# Nanobody design review: a bacterial DUF4440 domain-containing protein

Target, a bacterial DUF4440 domain-containing protein: MEAIRAAMDHLIDRATNYDIDALQSIYHDDFHTTLVAPDSTVTTFNKQEFIEHFRKQADAGKHQLNTWAEWHDFHILGDTGVSVLTRKHSGMNNQEMKLLCNIEWRFEDGRWQVLREAIFMQPLDS

Starting nanobody, numbered sequentially along its chain: ELQLVESGGGLVQAGGSLTVSCAASGRIFVLFEEGWSRQAPGKERELVAGIDYDGDTYYADTVKGRFTISRDNAKNTLYLQMNSLKPEDTAMYYCAALFIPGFDGNQFYWGQGTQVTVSG

Predicted starting complex, target first:
Amino acid sequence: MEAIRAAMDHLIDRATNYDIDALQSIYHDDFHTTLVAPDSTVTTFNKQEFIEHFRKQADAGKHQLNTWAEWHDFHILGDTGVSVLTRKHSGMNNQEMKLLCNIEWRFEDGRWQVLREAIFMQPLDS
Amino acid sequence: ELQLVESGGGLVQAGGSLTVSCAASGRIFVLFEEGWSRQAPGKERELVAGIDYDGDTYYADTVKGRFTISRDNAKNTLYLQMNSLKPEDTAMYYCAALFIPGFDGNQFYWGQGTQVTVSG
Repeated sequence: MEAIRAAMDHLIDRATNYDIDALQSIYHDDFHTTLVAPDSTVTTFNKQEFIEHFRKQADAGKHQLNTWAEWHDFHILGDTGVSVLTRKHSGMNNQEMKLLCNIEWRFEDGRWQVLREAIFMQPLDS
Repeated sequence: ELQLVESGGGLVQAGGSLTVSCAASGRIFVLFEEGWSRQAPGKERELVAGIDYDGDTYYADTVKGRFTISRDNAKNTLYLQMNSLKPEDTAMYYCAALFIPGFDGNQFYWGQGTQVTVSG
């Protein structure tokens, strides 16, 4: 429990500071993320595509990323873990946008690494 | 890579109308929000209009009632219909899109802009 919580806190801290080297270490080489829109349309990225988006954003000028998180569940079974949380981001007009996140972790090479993310865009509250 | 290309700008008389377009190409992502910003010489860029993935729209007070944002998903094209144009609307108009690649980041995409000049 605490180890995955600490790994999640570390990930949020490093990602919101655009620490590309840290992200390369936190994300498993076989990482995939799946972003699901409310109409069930999906977008997927592998690790390299995902990291490149952060790199391009950092090169274009870093905007402040939201660090807010609401934790729902943590579960560890052997070398696998799952964390469930809600994150929020600001839209272009500073409106609140929420993401329900299911994060799959794998303990490998002496550390917890993110293997998969399933990210569900939530209806906007405005 | 997602690319945004604006078109349709030009010179128009005050009181006239103009439609600017933003065509999306390359790798198309599910977007959280799309919008239009503008920047006049010597001024900061300002958000003009936006539309989210639920279809809800936003307009700056300075354009409300005169401008209409819309999206043609089949053509991956965003539109801004501008009516009752004023010299104050003269600016470079930029298409913008917001994509969030995962729970720990977001990515803004911007076009190169299209110039709208309102004379009179």

All structures and binding outcomes here come from prediction, and none has been measured.

## The CDR3 loop and its neighbours

Step 1 makes three mutations in the binder's CDR3: A97M, P101V and G102H. P101 rests against target F50 and H53, while A97 only grazes target M92 and G102 sits loosely near target F50, H89 and I119. The design ranks about level with the start, which is kept. H102 reaches target F50 and F54 and makes a backbone hydrogen bond to H89, and V101 shifts to target F45. Binder V30 loses its hydrogen bond to target T43, so gains and losses may cancel.

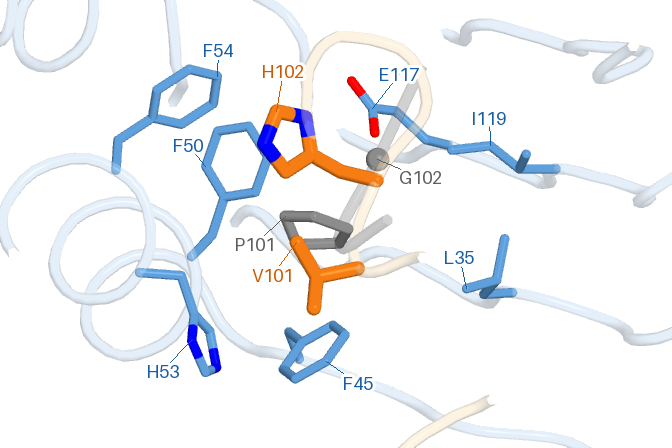
G102H and P101V near target F45, F50, H53 and F54, with old side chains in gray, new ones in orange and target residues in blue. Dashes in these pictures mark polar contacts in a single prediction; the text follows the consensus of the predictions, so the two can differ.

Step 2 pairs L31V in CDR1 with F108L in CDR3. L31 just brushes target M121, and F108 lies against target M92. Predicted affinity is essentially unchanged, and neither mutation is carried forward. V31 has no lasting contact, while L108 keeps target M92 and adds a backbone hydrogen bond to Q57. Leucine seems able to supply the hydrophobic contact that the ring provides.

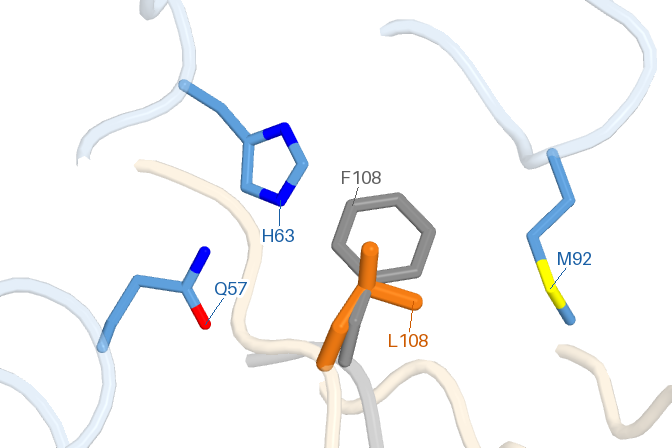
F108L beside target Q57, H63 and M92.

## CDR1 and CDR2 around target M121

Step 3 changes CDR2 with Y53P and Y58F. Binder Y53 lies on target P38, M121 and L124 and hydrogen-bonds to the Q122 backbone, while Y58 touches target N93. The pair is predicted to impair binding and is dropped. The complex cannot be modelled reliably, so there are no new contacts to read. Proline removes a broad aromatic surface and constrains the backbone, a plausible cost, though Y58F may contribute.

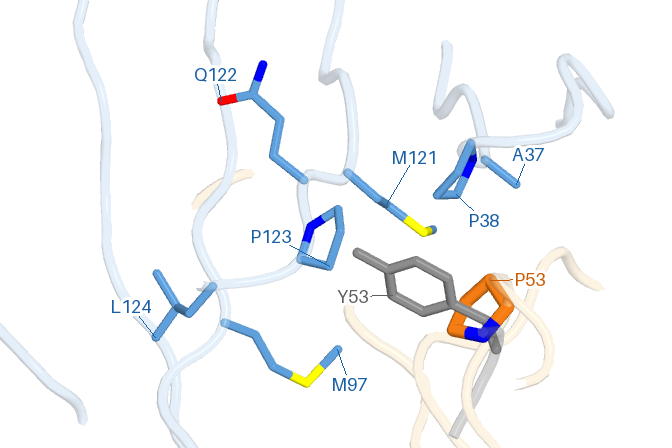
The site of Y53P, with target P38, M121, Q122 and L124.

Step 4 tests V30S alone. This CDR1 valine nestles among target A37, T41, T43 and M121, with a backbone hydrogen bond to T43. The variant is expected to be a weaker binder than the start. Its placement on the target is uncertain, but a small polar serine probably cannot replace valine's contact with these methyl groups and the methionine.

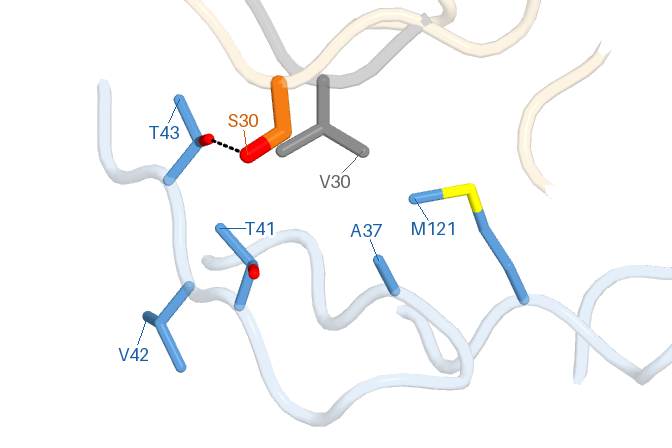
The site of V30S, with target A37, T41, T43 and M121.

Step 5 combines V30S with E33A in CDR1 and N106A in CDR3. V30 has the contacts just described, E33 hydrogen-bonds to target Q95 and the M92 backbone, and N106 only skims target Q57, L65 and H89. This design ranks far lower, again without a dependable model of the complex, and the start remains the best design so far. The drop exceeds that of V30S alone, suggesting a further cost from the alanines. E33 has more contacts to lose, but the two are not tested separately.

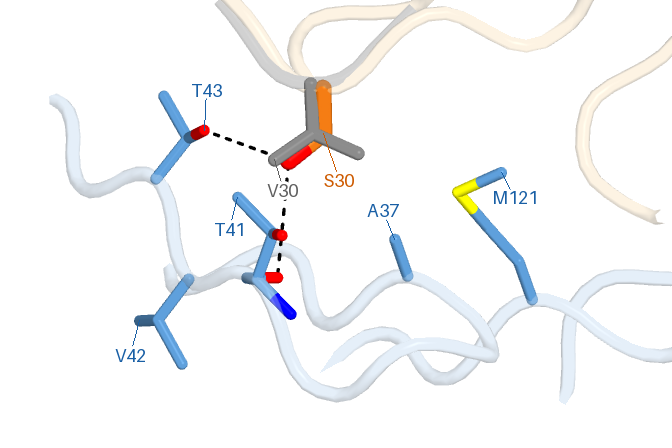
V30S shown with target A37, T41, V42, T43 and M121.

## CDR3 between target F45, H53 and H89

Step 6 introduces D52Y in CDR2 with F99L and G102S in CDR3. D52 touches target L124, F99 lies across target L35, T43, F45 and H53, and G102 makes only glancing contacts. The modelled interaction gets stronger, making this the best design so far. Y52 reaches target Q95 as well as L124, and S102 meets target F50. Binder L99 has no stable contact in this model, but neighbouring I100 gains target A37 and M121. The smaller residue at 99 may let the loop resettle while the tyrosine adds surface, though no single mutation can be credited.

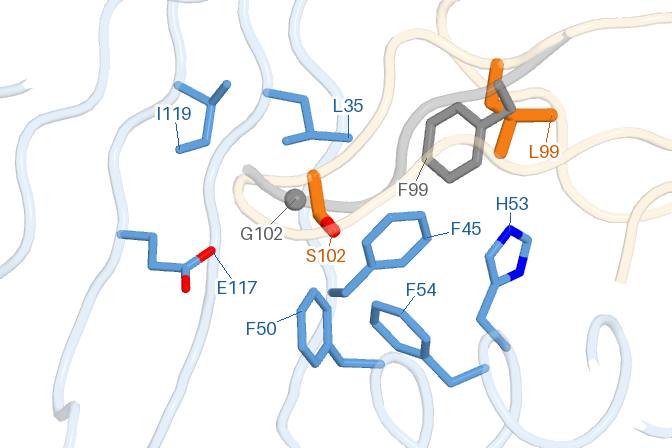
G102S and F99L near target L35, F45, F50 and H53.

Step 7 applies Q107A to that design, removing a CDR3 glutamine that touches and hydrogen-bonds to target H53. The ranking hardly moves, and the glutamine stays. A107 still contacts target H53 and also meets Q57, so the hydrogen bond appears dispensable.

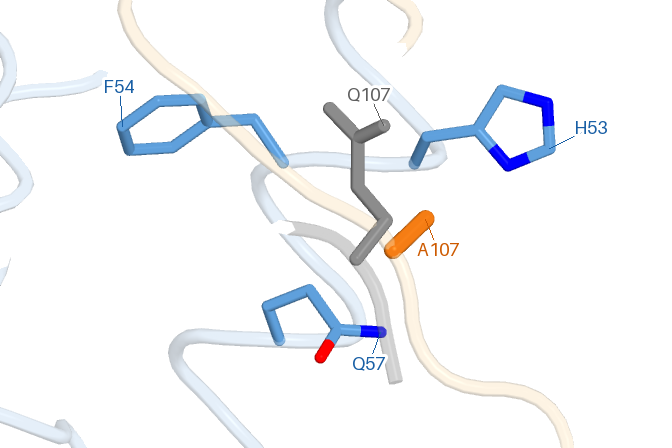
Q107A beside target H53, F54 and Q57.

Step 8 makes L98Q, at a CDR3 leucine that leans on target G91. Predicted affinity decreases, and the leucine is retained. Q98 keeps that contact, adds target H89 and hydrogen-bonds to the S90 backbone, while contacts shift around binder V30, F32 and I100. The new bond may not repay the cost of taking a polar amide out of water.

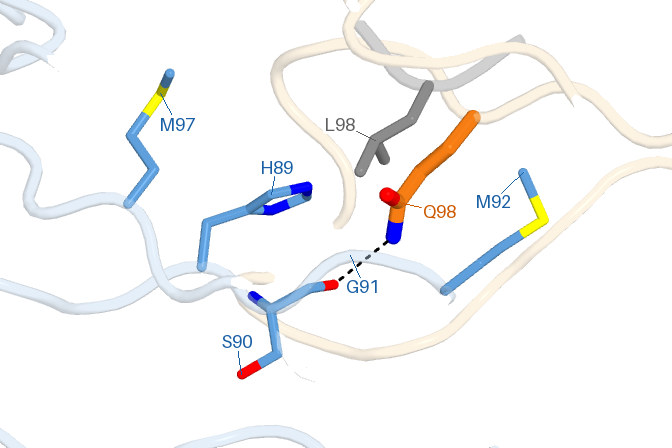
L98Q beside target H89, S90, G91 and M92.

## The CDR3 tip near target R87 and E117

Step 9 brings D56T in CDR2 together with F103S at the CDR3 tip. D56 has no consistent partner, whereas F103 occupies a pocket lined by target M8, L11, I12, L85, R87, C101, I103 and E117. The design ranks higher, and both mutations are carried forward. S103 touches target C101 and hydrogen-bonds to E117, and its backbone bonds to target R87, H89 and E117. T56 picks up target L124. Satisfying the pocket's charged groups may matter more than filling its hydrophobic space, although the threonine could also account for the gain.

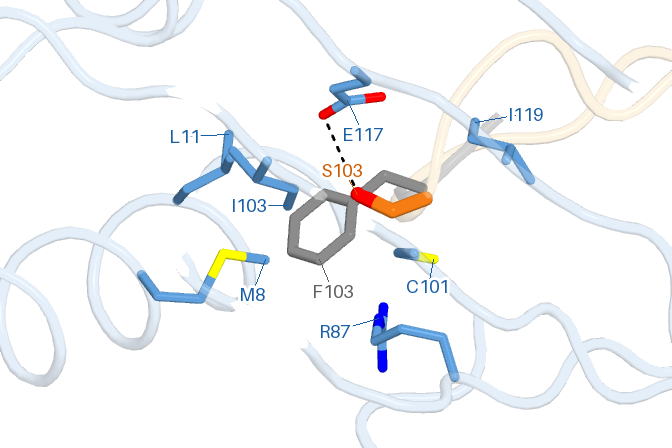
F103S among target M8, L11, R87, C101 and E117.

## The surface from target F45 to K56, and the P38 loop

Step 10 makes L99V in the binder's CDR3, where the leucine now contacts target F45 and H53. Predicted binding is about the same, so the leucine remains. V99 holds on to target F45 but lets go of H53, which binder Y109 now lies against, perhaps compensating.

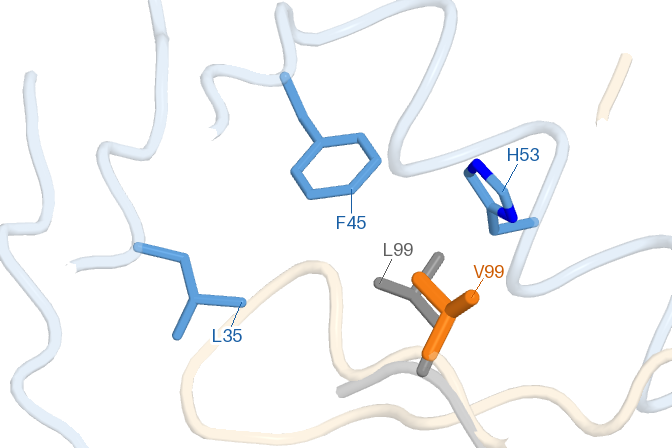
Binder L99V near target L35, F45 and H53.

Step 11 tries Y109D, replacing a CDR3 tyrosine that hydrogen-bonds to target H53. The modelled interaction gets weaker, and the mutation is set aside. D109 forms a salt bridge with target K56, but binder E1 loses its own bridge to that lysine, and V30 loses target L35 and A37. The new charge seems merely to take over an existing pairing while giving up the tyrosine's bond.

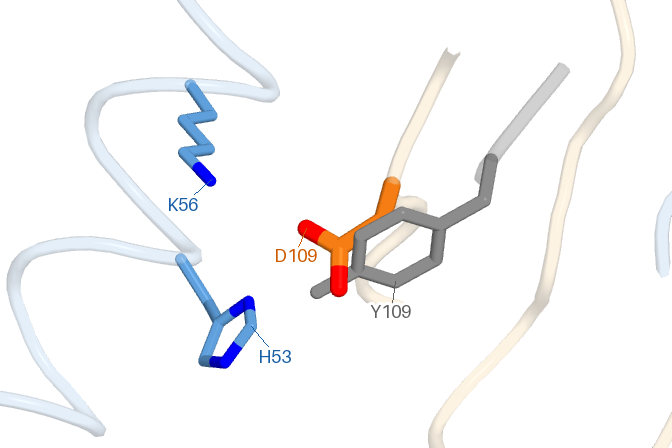
Y109D beside target H53 and K56.

Step 12 joins R27Y in CDR1 with L99I in CDR3. R27 forms a salt bridge with target E49 and a hydrogen bond to the T44 backbone, and binder L99 sits on target F45 and H53. The result is expected to be a weaker binder and is not kept. Y27 lies against target F45 without either polar link, and I99 only brushes target H53. Since valine at 99 is tolerated, losing the arginine is the likelier cause, though isoleucine may fit differently.

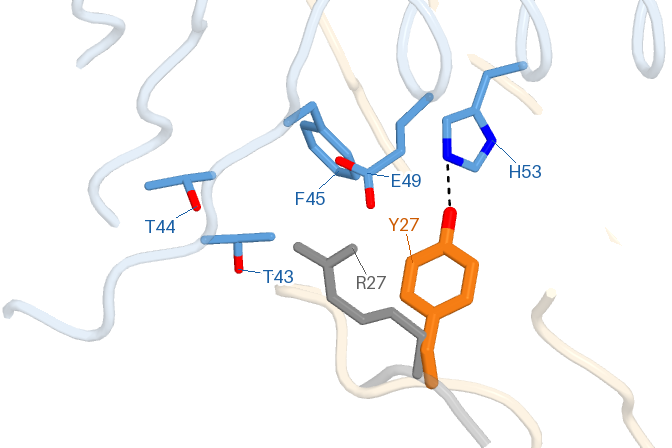
R27Y near target T44, F45 and E49.

Step 13 pairs Y53P in CDR2 with Q107K in CDR3. In the best design so far, Y53 contacts target P38 and M121, and Q107 contacts target Q57. This variant ranks lower and is discarded. P53 keeps the tyrosine's partners and K107 moves to target H53 and K56, but binder F29, F32 and D54 lose contact with target H53, L35 and L124, respectively. The cost may lie in how the neighbouring loops sit, and either mutation could cause that.

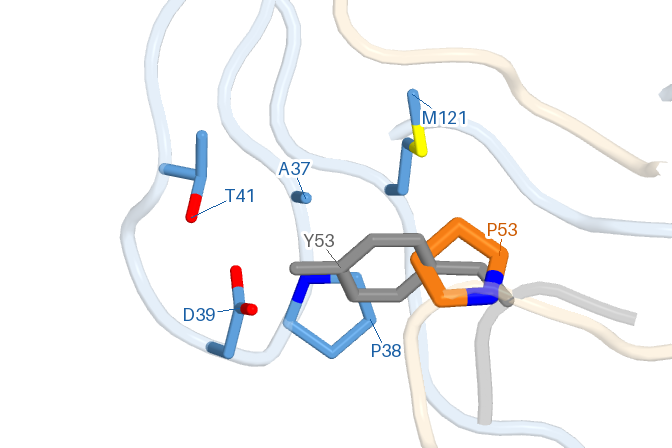
Y53P near target A37, P38 and M121.

## CDR3 against the target helices

Step 14 makes the single mutation D104V. This CDR3 aspartate touches target L11 and A15 and forms a salt bridge with R87, while also lying close to the negatively charged target E117. Predicted affinity increases, and the valine is carried forward. V104 sits against target L11, I12 and A15. A nonpolar side chain suits this helix face and removes the likely repulsion from E117, which together appear to outweigh the lost salt bridge.

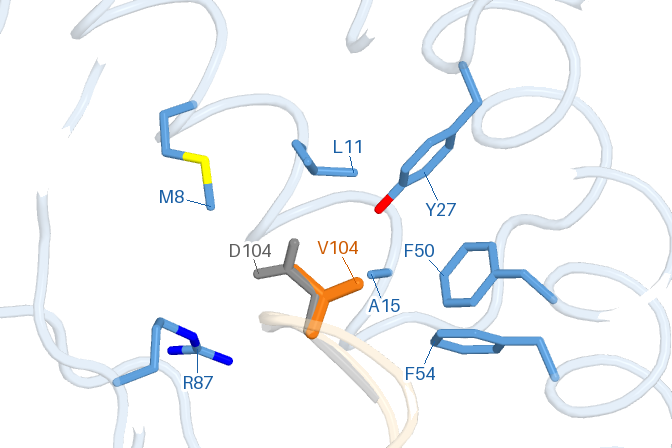
D104V among target L11, A15, F54 and R87.

Step 15 combines Y53G and T56V in CDR2 with S102Y in CDR3. Y53 now spreads over target P38, M97, M121, Q122 and L124, T56 grazes target L124, and S102 touches target F50. Together the mutations are predicted to impair binding, and none is retained. Y102 contacts target T33, F45, F50 and H53 and hydrogen-bonds to H53, but G53 and V56 have no lasting contacts. Losing the CDR2 tyrosine may outweigh the new ring, or that ring may itself crowd the interface.

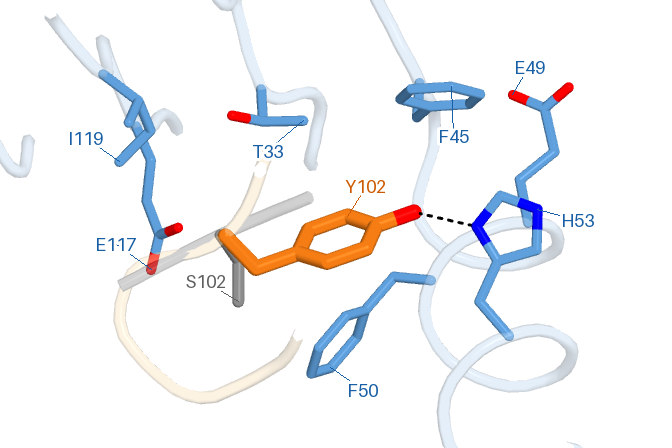
S102Y near target T33, F45, F50 and H53.

Step 16 puts L99F, S103W and Q107H into CDR3. Binder L99 touches target F45 and H53, S103 hydrogen-bonds with target R87 and E117, and Q107 with target H53. The design ranks lower than the best design so far. W103 fills the hydrophobic pocket and still bonds to target R87 and E117, F99 adds target T43, and H107 adds target K56 and Q57. However, the backbone hydrogen bonds from binder 103 to target E117 and from P101 to target T33 disappear. The added bulk may displace the loop, but the contacts do not settle the cause.

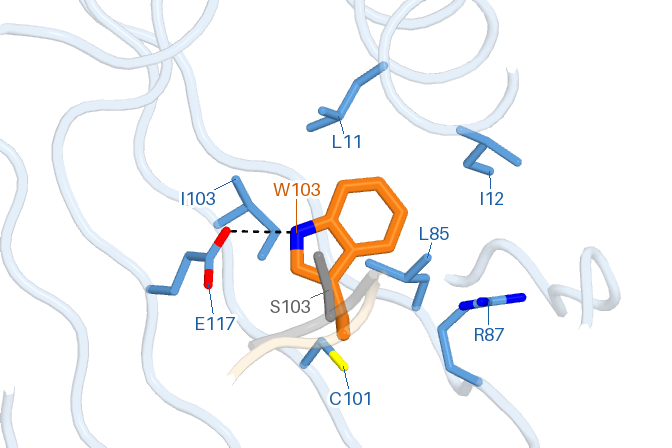
S103W among target L11, I12, L85, R87, C101 and E117.

## The whole interface

The best design overall comes from step 14 and carries D52Y, D56T, F99L, G102S, F103S and D104V. It ranks far higher than the start, and its interface is predicted with moderate confidence.

Final nanobody: ELQLVESGGGLVQAGGSLTVSCAASGRIFVLFEEGWSRQAPGKERELVAGIYYDGTTYYADTVKGRFTISRDNAKNTLYLQMNSLKPEDTAMYYCAALLIPSSVGNQFYWGQGTQVTVSG

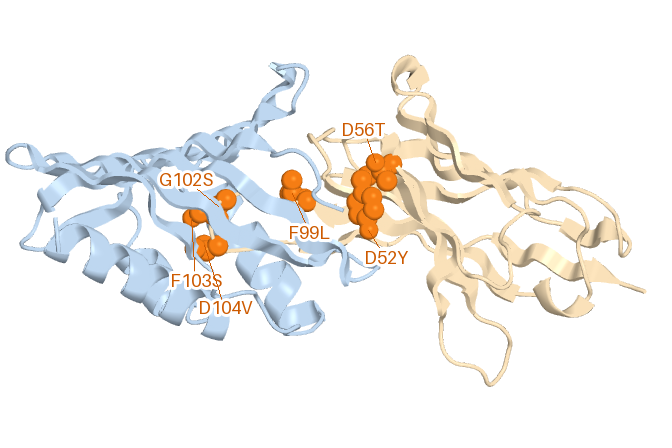
The final complex, with the target in pale blue, the binder in pale orange and side chains that differ from the start as orange spheres.

In CDR1 and CDR2, the predictions favor hydrophobic contact around target A37, P38 and M121. Valine at binder 30 is preferred to serine in a direct test. Combined mutations suggest keeping Y53 over target P38 and M121, R27 opposite target E49, and E33 beside target M92. Y52 and T56, near target L124, belong to favorable combinations.

In CDR3, the predictions favor a compact tip, with serine at 102 and 103, the latter hydrogen-bonding to target R87 and E117. The clearest single gain is a nonpolar valine at 104 against target L11, I12 and A15. Leucine is preferred to glutamine at binder 98, and tyrosine to aspartate at 109. Position 99 accepts leucine or valine, and 107 tolerates alanine.

The models argue against the polar replacements tried at 30 and 98, an acid at 104 beside target E117, and a second acid competing for target K56. Every design with proline or glycine at 53 also ranks lower, as do those that introduce tyrosine at 102 or tryptophan at 103, though always alongside other mutations. On this target, extra contacts alone are a poor guide to predicted affinity.